Substitutions in an antibody Fv modelled against a YhbY family RNA-binding protein

Target, a YhbY family RNA-binding protein from a Myxococcales bacterium (possibly a single domain): MAPSTKDLAGFQRRHLRKLAHSRKPIVFVGDAGVSDAVVAALDAALADHELVKVKLPGAEGKKALAAELAKRSSANLCGLVGHMAILFRPDPDESQIDLPTREN

Starting Fv, numbered sequentially along each chain: VH: QVQLVQSGAEVKKPGASVKVSCKASGYNFNAPFLHWVRQAPGQGLEWMGETLVALGTPTYNEKFKGKATMTRDTSTSTAYMELSSLRSEDTAVYYCTIRITHEGDERYWGQGTLVTVSS VL: DIVMTQTPLSLSVTPGQPASISCRSSQSVVNIGVIIIIEWYLQKPGQSPKLLIYKNSRRASGVPDRFSGSGSGTDFTLKISRVEAEDVGVYYCFQKDDTPNTFGQGTKLEIK

Here is the predicted structure of the unmutated complex.
Amino acid sequence: MAPSTKDLAGFQRRHLRKLAHSRKPIVFVGDAGVSDAVVAALDAALADHELVKVKLPGAEGKKALAAELAKRSSANLCGLVGHMAILFRPDPDESQIDLPTREN
Amino acid sequence: QVQLVQSGAEVKKPGASVKVSCKASGYNFNAPFLHWVRQAPGQGLEWMGETLVALGTPTYNEKFKGKATMTRDTSTSTAYMELSSLRSEDTAVYYCTIRITHEGDERYWGQGTLVTVSS
Amino acid sequence: DIVMTQTPLSLSVTPGQPASISCRSSQSVVNIGVIIIIEWYLQKPGQSPKLLIYKNSRRASGVPDRFSGSGSGTDFTLKISRVEAEDVGVYYCFQKDDTPNTFGQGTKLEIK
Repeated sequence: MAPSTKDLAGFQRRHLRKLAHSRKPIVFVGDAGVSDAVVAALDAALADHELVKVKLPGAEGKKALAAELAKRSSANLCGLVGHMAILFRPDPDESQIDLPTREN
Repeated sequence: QVQLVQSGAEVKKPGASVKVSCKASGYNFNAPFLHWVRQAPGQGLEWMGETLVALGTPTYNEKFKGKATMTRDTSTSTAYMELSSLRSEDTAVYYCTIRITHEGDERYWGQGTLVTVSS
Repeated sequence: DIVMTQTPLSLSVTPGQPASISCRSSQSVVNIGVIIIIEWYLQKPGQSPKLLIYKNSRRASGVPDRFSGSGSGTDFTLKISRVEAEDVGVYYCFQKDDTPNTFGQGTKLEIK
């Protein structure tokens, strides 16, 4: 089954943003933008980690860059925090990250 | 099919450096992380680090920071690990390895490169 | 660092008898919410390691069904229902969810 692009509930995205707080970005978008190399790197990172922070080069166009990253990696955009895009793509068979099923 | 072919055995003196190569074929070189694992004679496996191949970004086991430098060349589909300031305790077999998840988890290993450091 | 502790470190088994290898991780979760899962490898004499089990319990391609993995949290087990001569080697558990990734110390399986 392909990686899910299903909508997450707002409380689920909040949970994932909280979980990502302590994580370091491992993918960096440079001046060339969302190149094929960046997408390949993000895909590898999502396959290994499911929840990934991507550092964006600056404030200009960060929403568009984040949306492009999510689309091209078939990941959920959980949010933008500063210049960090938080992306989630769970393993289709068995995810290591439990999502809340209720708002708390 | 999927192959990781490593450079041949090396004999070095203490203080020298060595660069081990790992040439990949049969898969998209940029798709997975590439990992380095060592095994000292008679000892267990020890993870040294990995390269995010698409960007060339390494992540090191802290134990090997300053010792190991992991790079890659996408034009030749080859990963490298350079070990500097060699000591006798760096004598080991060094493996490159990848995981491919297309049709279940598949793990492929290079044949290993013996690096012997002796005075 | 997540420490993976294997027991026993050495195992001598009569052919046809079962074998069980335990692996215990020092943590069950990396950062809040990431559940640790493990792999099992066999390294036969003179060979590169080979994947036996991934995601705690799934057999890799070509692995006989006499091998099974189980466990969750901090306690994981590899079982061989009937040991054969070809099963000789060193078994390692491995976690890849935290940096550094870490192997157990290895369990040497011999035929007696």

All structures and outcomes described here are computed predictions, and none is an experimental measurement.

1. The first candidate carries A54G in VH CDR-H2 and I37R in VL CDR-L1, removing a methyl group and adding a positive charge. The starting Fv, which serves as the reference, has no reliable pose, so neither original residue has known contacts. The candidate is predicted to bind worse and is set aside. Its own pose is equally uncertain, leaving the loss unexplained.

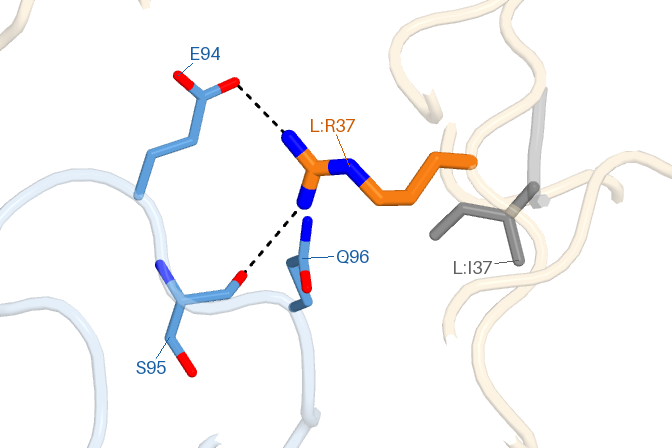
VL I37R near target Glu94, Ser95 and Gln96, with the old binder laid onto the new pose (old side chain gray, new orange, target residues blue). Throughout, dashed lines are the polar contacts of just the one model drawn; only those that persist from model to model count as bonds in the text.

2. VH L52I (CDR-H2) moves a side-chain branch closer to the backbone, while VL G33I and I36Q (CDR-L1) add bulk and polarity, respectively. The result is a predicted loss, and the reference stands. No contacts can be assigned before or after.

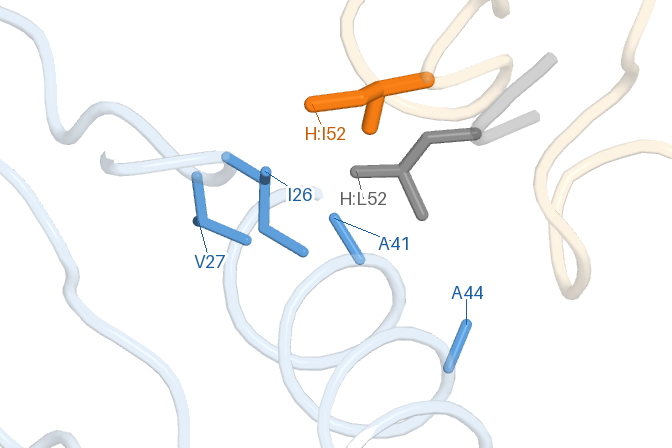
VH L52I with target Ile26, Val27, Ala41 and Ala44.

3. VH A54V and L55M place a larger and a more flexible hydrophobic side chain in CDR-H2, and VL N31T replaces a CDR-L1 amide with a hydroxyl. This candidate underperforms the reference in silico. The modified loops find no dependable position on the target.

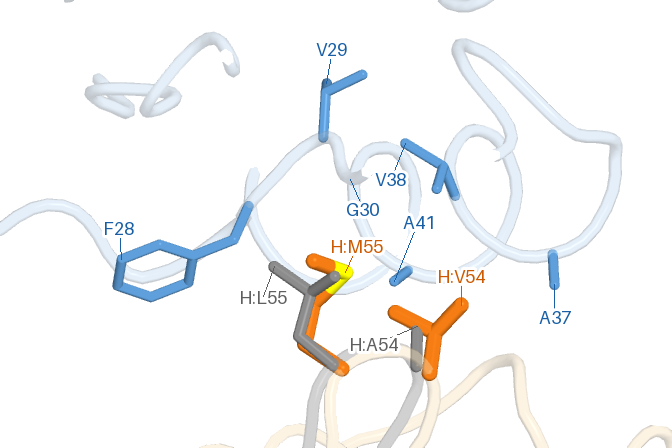
VH L55M and A54V near target Phe28, Val29, Ala37, Val38 and Ala41, with the old binder superposed on the new pose.

4. VH F33Y adds a hydroxyl to an aromatic ring in CDR-H1. It is combined with VL G33Q and I37V, which enlarge one CDR-L1 residue and shorten another. Predicted binding is weaker, so none is retained. The docking is too uncertain to show whether the hydroxyl has a partner.

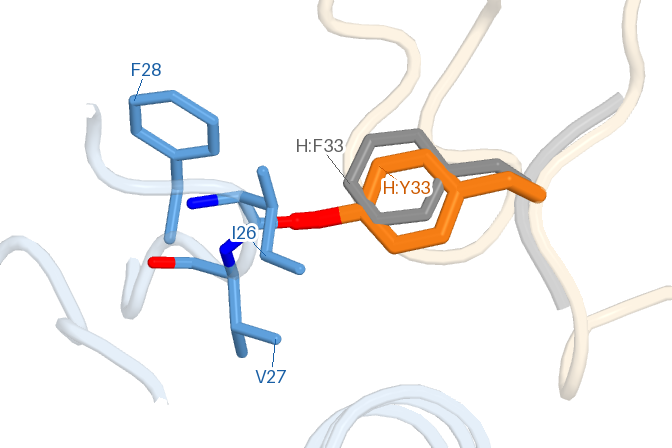
VH F33Y near target Ile26, Val27 and Phe28, with the old binder laid onto the new pose.

5. VH A54W, VL N31L and VL G33I all increase hydrophobic surface, across CDR-H2 and CDR-L1. The set is predicted to weaken binding and is discarded. Here, added nonpolar bulk does not produce a defined interface.

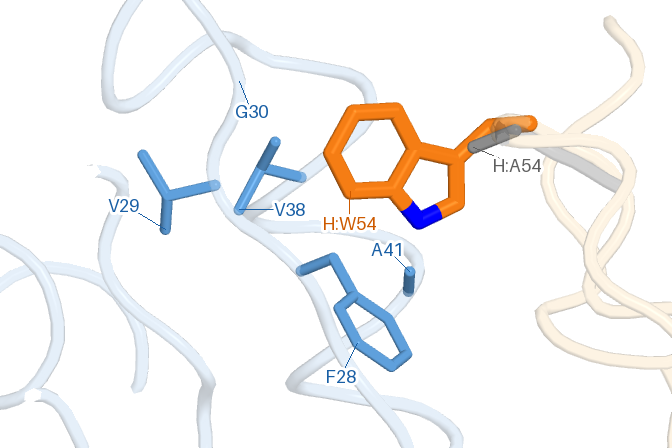
VH A54W near target Phe28, Val29, Val38 and Ala41, with the old binder overlaid on the new pose.

6. VH F33V and L55V shrink hydrophobic residues in CDR-H1 and CDR-H2, and VL I35L swaps one isomer for another in CDR-L1. A predicted loss follows, leaving the reference unchanged. Without a trustworthy pose, it cannot be traced to lost packing.

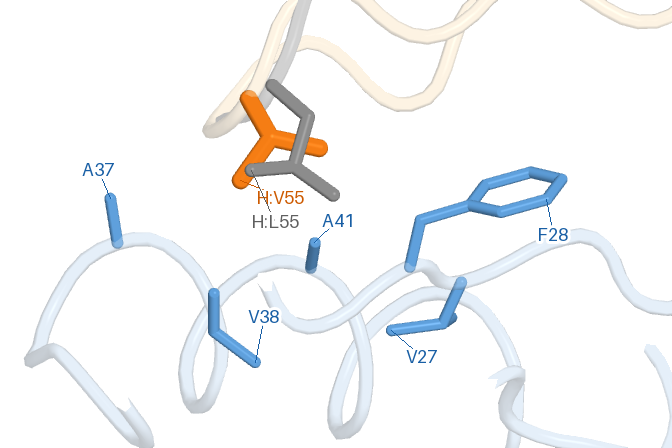
VH L55V with target Val27, Phe28, Ala37, Val38 and Ala41.

7. VH L52F and A54V enlarge two CDR-H2 side chains, while VL G33F puts an aromatic ring in CDR-L1. The candidate is predicted to bind worse than the reference and is dropped. Neither new ring has an identifiable partner.

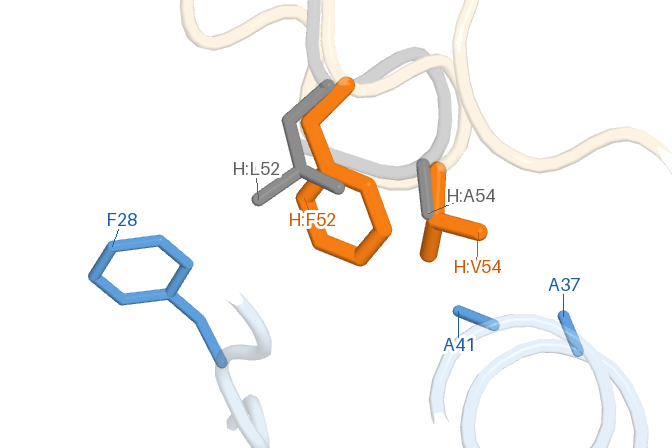
VH L52F and A54V near target Phe28, Ala37 and Ala41, with the old binder superposed on the new pose.

8. VH R99H replaces a long, positive CDR-H3 side chain with a shorter, mostly neutral one, alongside VL G33Q and I37L in CDR-L1. In silico, the combination underperforms and is not kept. The unresolved pose leaves open whether the missing charge matters.

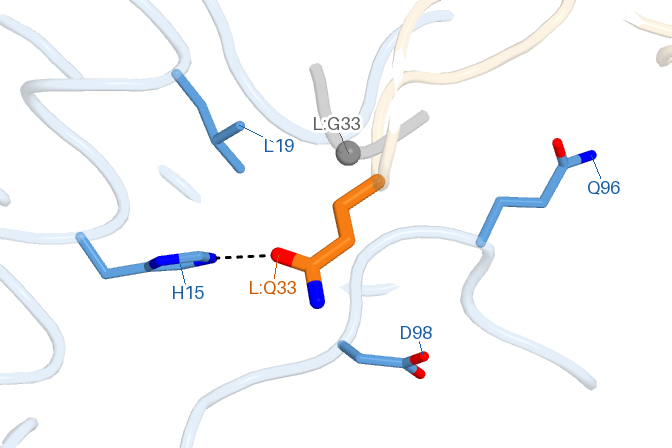
VL G33Q with target His15, Leu19, Gln96 and Asp98.

9. VH L55Y introduces a phenol ring into CDR-H2, and VL G33P exchanges the most flexible backbone unit for the most constrained in CDR-L1. Predicted binding is weaker than for the reference, which stays. Altered loop geometry is a possible cause, but no reliable contacts support it.

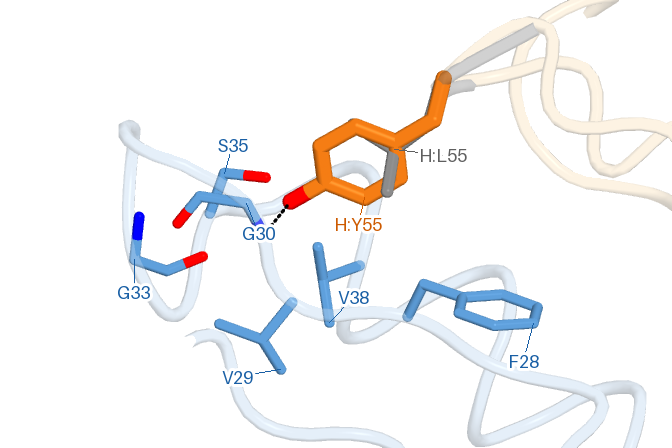
VH L55Y near target Phe28, Val29, Gly30, Ser35 and Val38, with the old binder laid onto the new pose.

10. VH F33L and L52F in effect move an aromatic ring from CDR-H1 to CDR-H2, and VL I32F adds another to CDR-L1. These substitutions are predicted to weaken binding and are not carried forward. The placement of the Fv remains ambiguous.

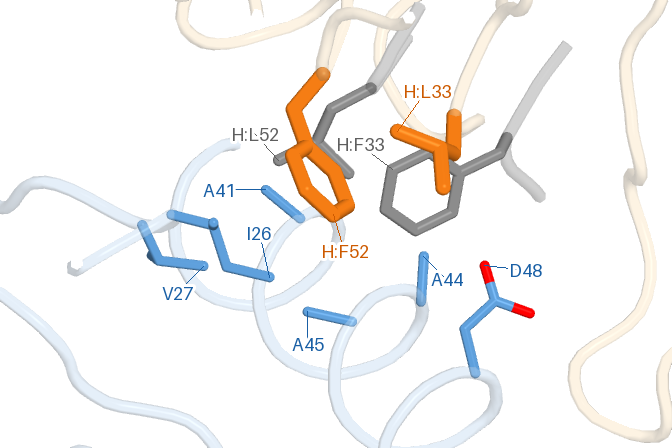
VH L52F and F33L with target Ile26, Val27, Ala41, Ala44, Ala45 and Asp48.

11. VL N31L and V34N shift an amide along CDR-L1, making position 31 nonpolar and position 34 polar. The pair gives a predicted loss, and the starting Fv remains the reference. No dependable contacts are available to explain it.

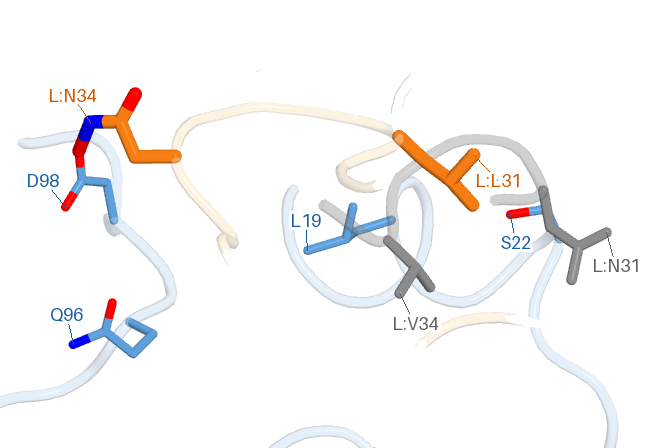
VL V34N and N31L near target Leu19, Ser22, Gln96 and Asp98, with the old binder overlaid on the new pose.

12. VL V34Y and I37H bring polar rings into CDR-L1, while VL K55H removes most of a positive charge from CDR-L2. The candidate underperforms in silico and is set aside. It too lacks a settled pose, so the three effects cannot be read from its structure.

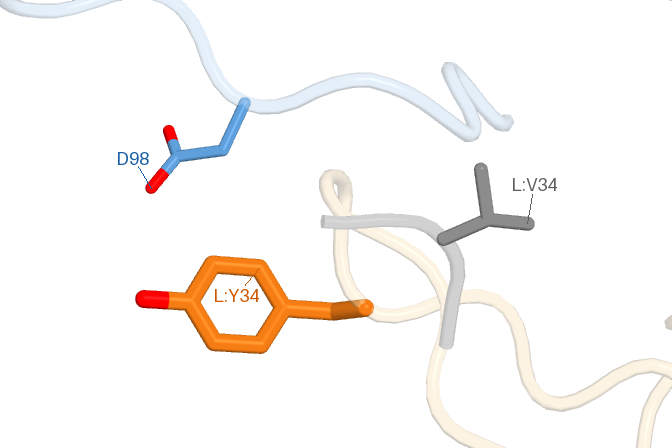
VL V34Y near target Asp98, with the old binder superposed on the new pose.

13. VL I37R adds a positive charge to CDR-L1, and VL D97G and D98F remove two negative charges from CDR-L3. None of the original residues has assignable contacts. The result is a large predicted gain, and this candidate becomes the reference. A defined pose emerges in which VL Arg37 packs against target Gln96, VL Gly97 grazes the same residue, and VL Phe98 makes no persistent contact. Target Gln96 lies in an acidic loop containing Asp91, Asp93, Glu94 and Asp98, so the more positive VL surface plausibly suits it better. No single substitution can be credited: I37R also appears in candidate 1, where it is insufficient in combination with VH A54G.

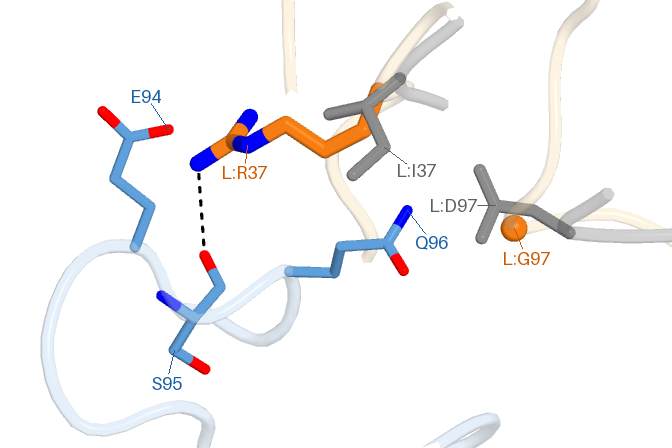
VL I37R and D97G with target Glu94, Ser95 and Gln96.

14. VH T57S (CDR-H2) is combined with VL I36V and R37K (CDR-L1). In the reference, VH Thr57 lightly touches target Ile26 and Phe28, VL Ile36 grazes target Gln96, and VL Arg37 packs against that glutamine. Predicted binding is much weaker, and candidate 13 remains the reference. VH Ser57 keeps the light contacts, VL Val36 has no steady partner, and VL Lys37 packs against target Glu94 and Gln96. The backbones of VL Ile35 and VL Lys96 each lose a hydrogen bond to target Gln96. Since the charge is conserved, the likelier cause is a disturbed fit around this glutamine, although the responsible substitution is not isolated.

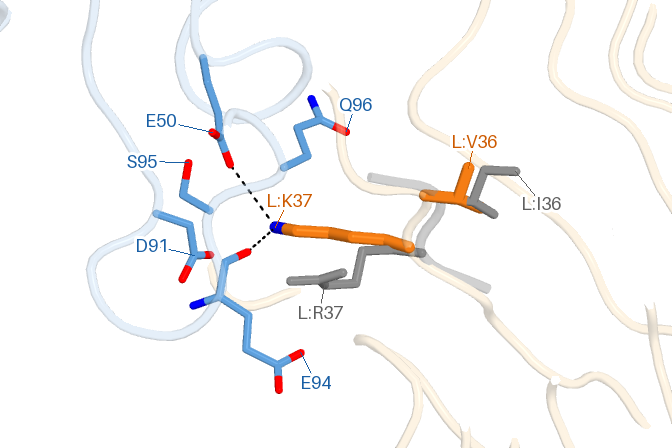
VL R37K and I36V with target Glu50, Asp91, Glu94, Ser95 and Gln96.

15. VH L55V (CDR-H2) accompanies VH T101V and G104R (CDR-H3). VH Leu55 packs against target Val27 on a strand and Ala37, Val38 and Ala41 on a helix, whereas VH Thr101 and Gly104 have no lasting contacts. The candidate is predicted to bind far worse and is discarded. VH Val55 reaches only target Ala37 and Ala41, and the new CDR-H3 residues remain unengaged. A salt bridge gained between VL Lys96 and target Asp48 does not rescue the design. Valine appears too short to span the hydrophobic patch, though the CDR-H3 changes may also affect loop shape.

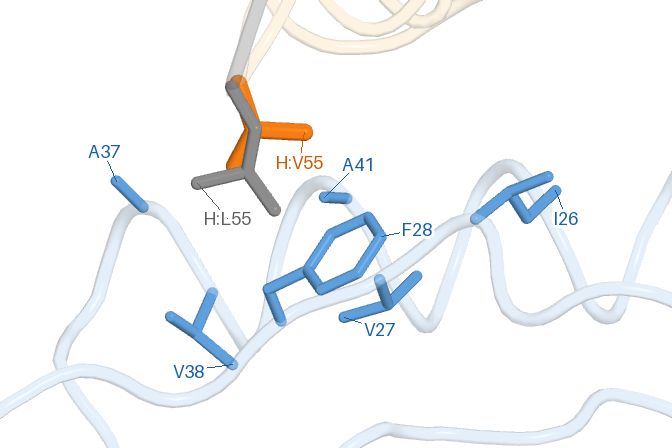
VH L55V with target Ile26, Val27, Phe28, Ala37, Val38 and Ala41.

16. VH P32T (CDR-H1) replaces a proline with no steady target contact, and VL I32G (CDR-L1) removes a side chain that only brushes target Leu19. The candidate outperforms the reference in silico and takes its place. VH Thr32 lightly touches target Ala44, and the backbone of VL Gly32 forms a hydrogen bond to target Arg23. VL Val34 shifts from target Leu19 to Gln96, and VL Arg37 gains packing against target Glu94, while VL Lys96 loses its backbone hydrogen bond to target Gln96. Glycine may let CDR-L1 settle into a better arrangement, but its contribution cannot be separated from that of P32T.

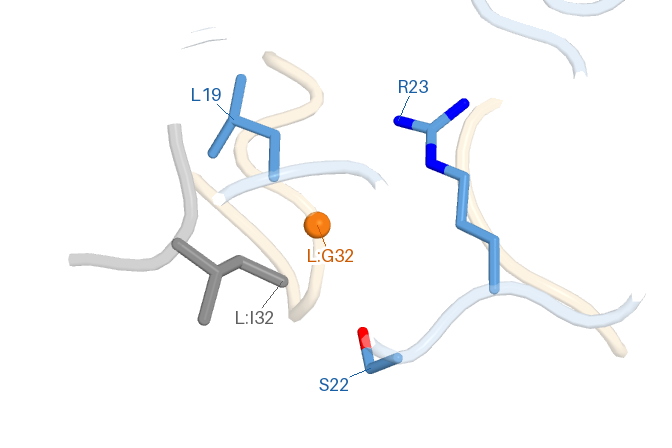
VL I32G near target Leu19, Ser22 and Arg23, with the old binder laid onto the new pose.

17. VH L55V (CDR-H2) is combined with VL I35T (CDR-L1) and R58K (CDR-L2). VH Leu55 contacts target Val27, Ala37, Val38 and Ala41. VL Ile35 hydrogen-bonds to target Gln96 through its backbone and packs against target Gln96 and Asp98, and VL Arg58 forms a salt bridge with target Asp93. The set is predicted to weaken binding, so candidate 16 stays the reference. VH Val55 retains only target Ala41, VL Thr35 keeps the hydrogen bonds but not the packing, and VL Lys58 preserves the salt bridge. Elsewhere, VH Thr57 gains a hydrogen bond to the backbone of target Ile26, and VL Arg37 loses its salt bridge with target Glu94. Reduced packing at two sites and the broken ion pair probably outweigh the added bond.

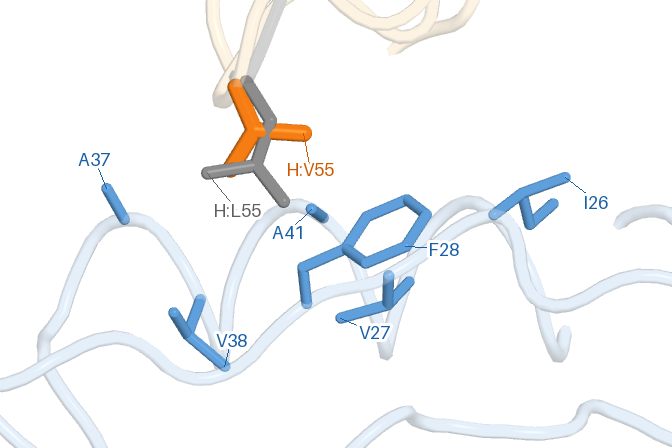
VH L55V with target Ile26, Val27, Phe28, Ala37, Val38 and Ala41.

18. VH A54G (CDR-H2) removes a methyl group that packs against target Ala40 and Ala41, and VH T101V (CDR-H3) alters a residue with no regular partner. The outcome is a predicted loss, and the reference is retained. VH Gly54 only grazes target Ala37, while VH Val101 packs against target Ala47. VL Arg37 gains a salt bridge with target Asp91 and a hydrogen bond to target Gln96, but stops packing against target Glu94. VH Leu55 loses target Ala37, and the hydrogen bond from VL Gly32 to target Arg23 disappears. The missing methyl may loosen CDR-H2 against the helix, although T101V could contribute to the wider rearrangement.

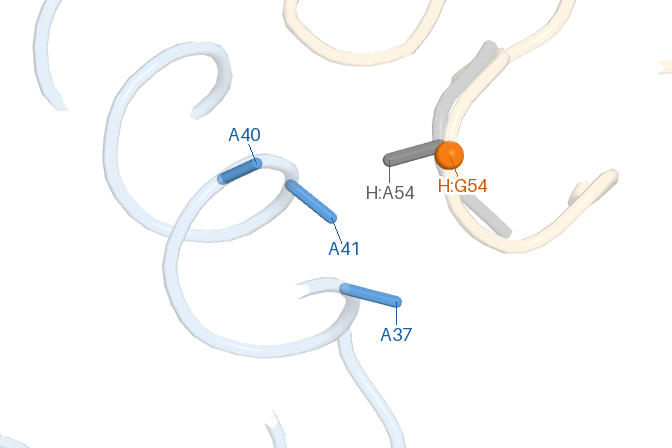
VH A54G with target Ala37, Ala40 and Ala41.

Candidate 16 is the best design overall. It carries VH P32T and VL I32G, I37R, D97G and D98F, has a confidently modelled interface, and is predicted to bind far better than the starting Fv.

Final sequence: VH: QVQLVQSGAEVKKPGASVKVSCKASGYNFNATFLHWVRQAPGQGLEWMGETLVALGTPTYNEKFKGKATMTRDTSTSTAYMELSSLRSEDTAVYYCTIRITHEGDERYWGQGTLVTVSS VL: DIVMTQTPLSLSVTPGQPASISCRSSQSVVNGGVIIRIEWYLQKPGQSPKLLIYKNSRRASGVPDRFSGSGSGTDFTLKISRVEAEDVGVYYCFQKGFTPNTFGQGTKLEIK

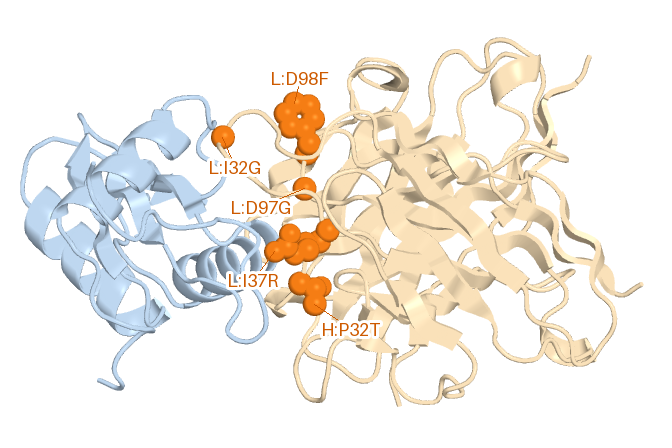
The final complex, with the target in pale blue, the binder in pale orange and side chains that differ from the start as orange spheres.

The predictions favor a binder that covers the target's alanine-rich helix with nonpolar side chains. VH Phe33 lies against target Ala44, Ala45, Asp48 and His49, VH Leu52 against Ala41, and the small VH Ala54 against Ala40 and Ala41. VH position 55 appears to need the reach of leucine to join target Val27 with Ala37, Val38 and Ala41. VH Arg99 supplies a positive partner for target Asp48, while the nearby VH Glu50 presents a like charge whose replacement is untested.

At the target's acidic loop, the predictions favor positive side chains: VL Arg37 pairs with Glu94 and hydrogen-bonds to the Ser95 backbone, VL Lys55 pairs with Asp91 and Asp93, and VL Arg58 with Asp93. Target Gln96 is held by packing from VL Val34, Ile35 and Arg37 and by backbone hydrogen bonds from VL Ile35. Glycine at VL position 32 offers a backbone hydrogen bond to target Arg23.

The predictions disfavor acidic residues at VL positions 97 and 98, shorter side chains at VH positions 54 and 55, and changes at VL positions 35 to 37 that loosen the hold on target Gln96. Each of these preferences is inferred from substitutions made in combination.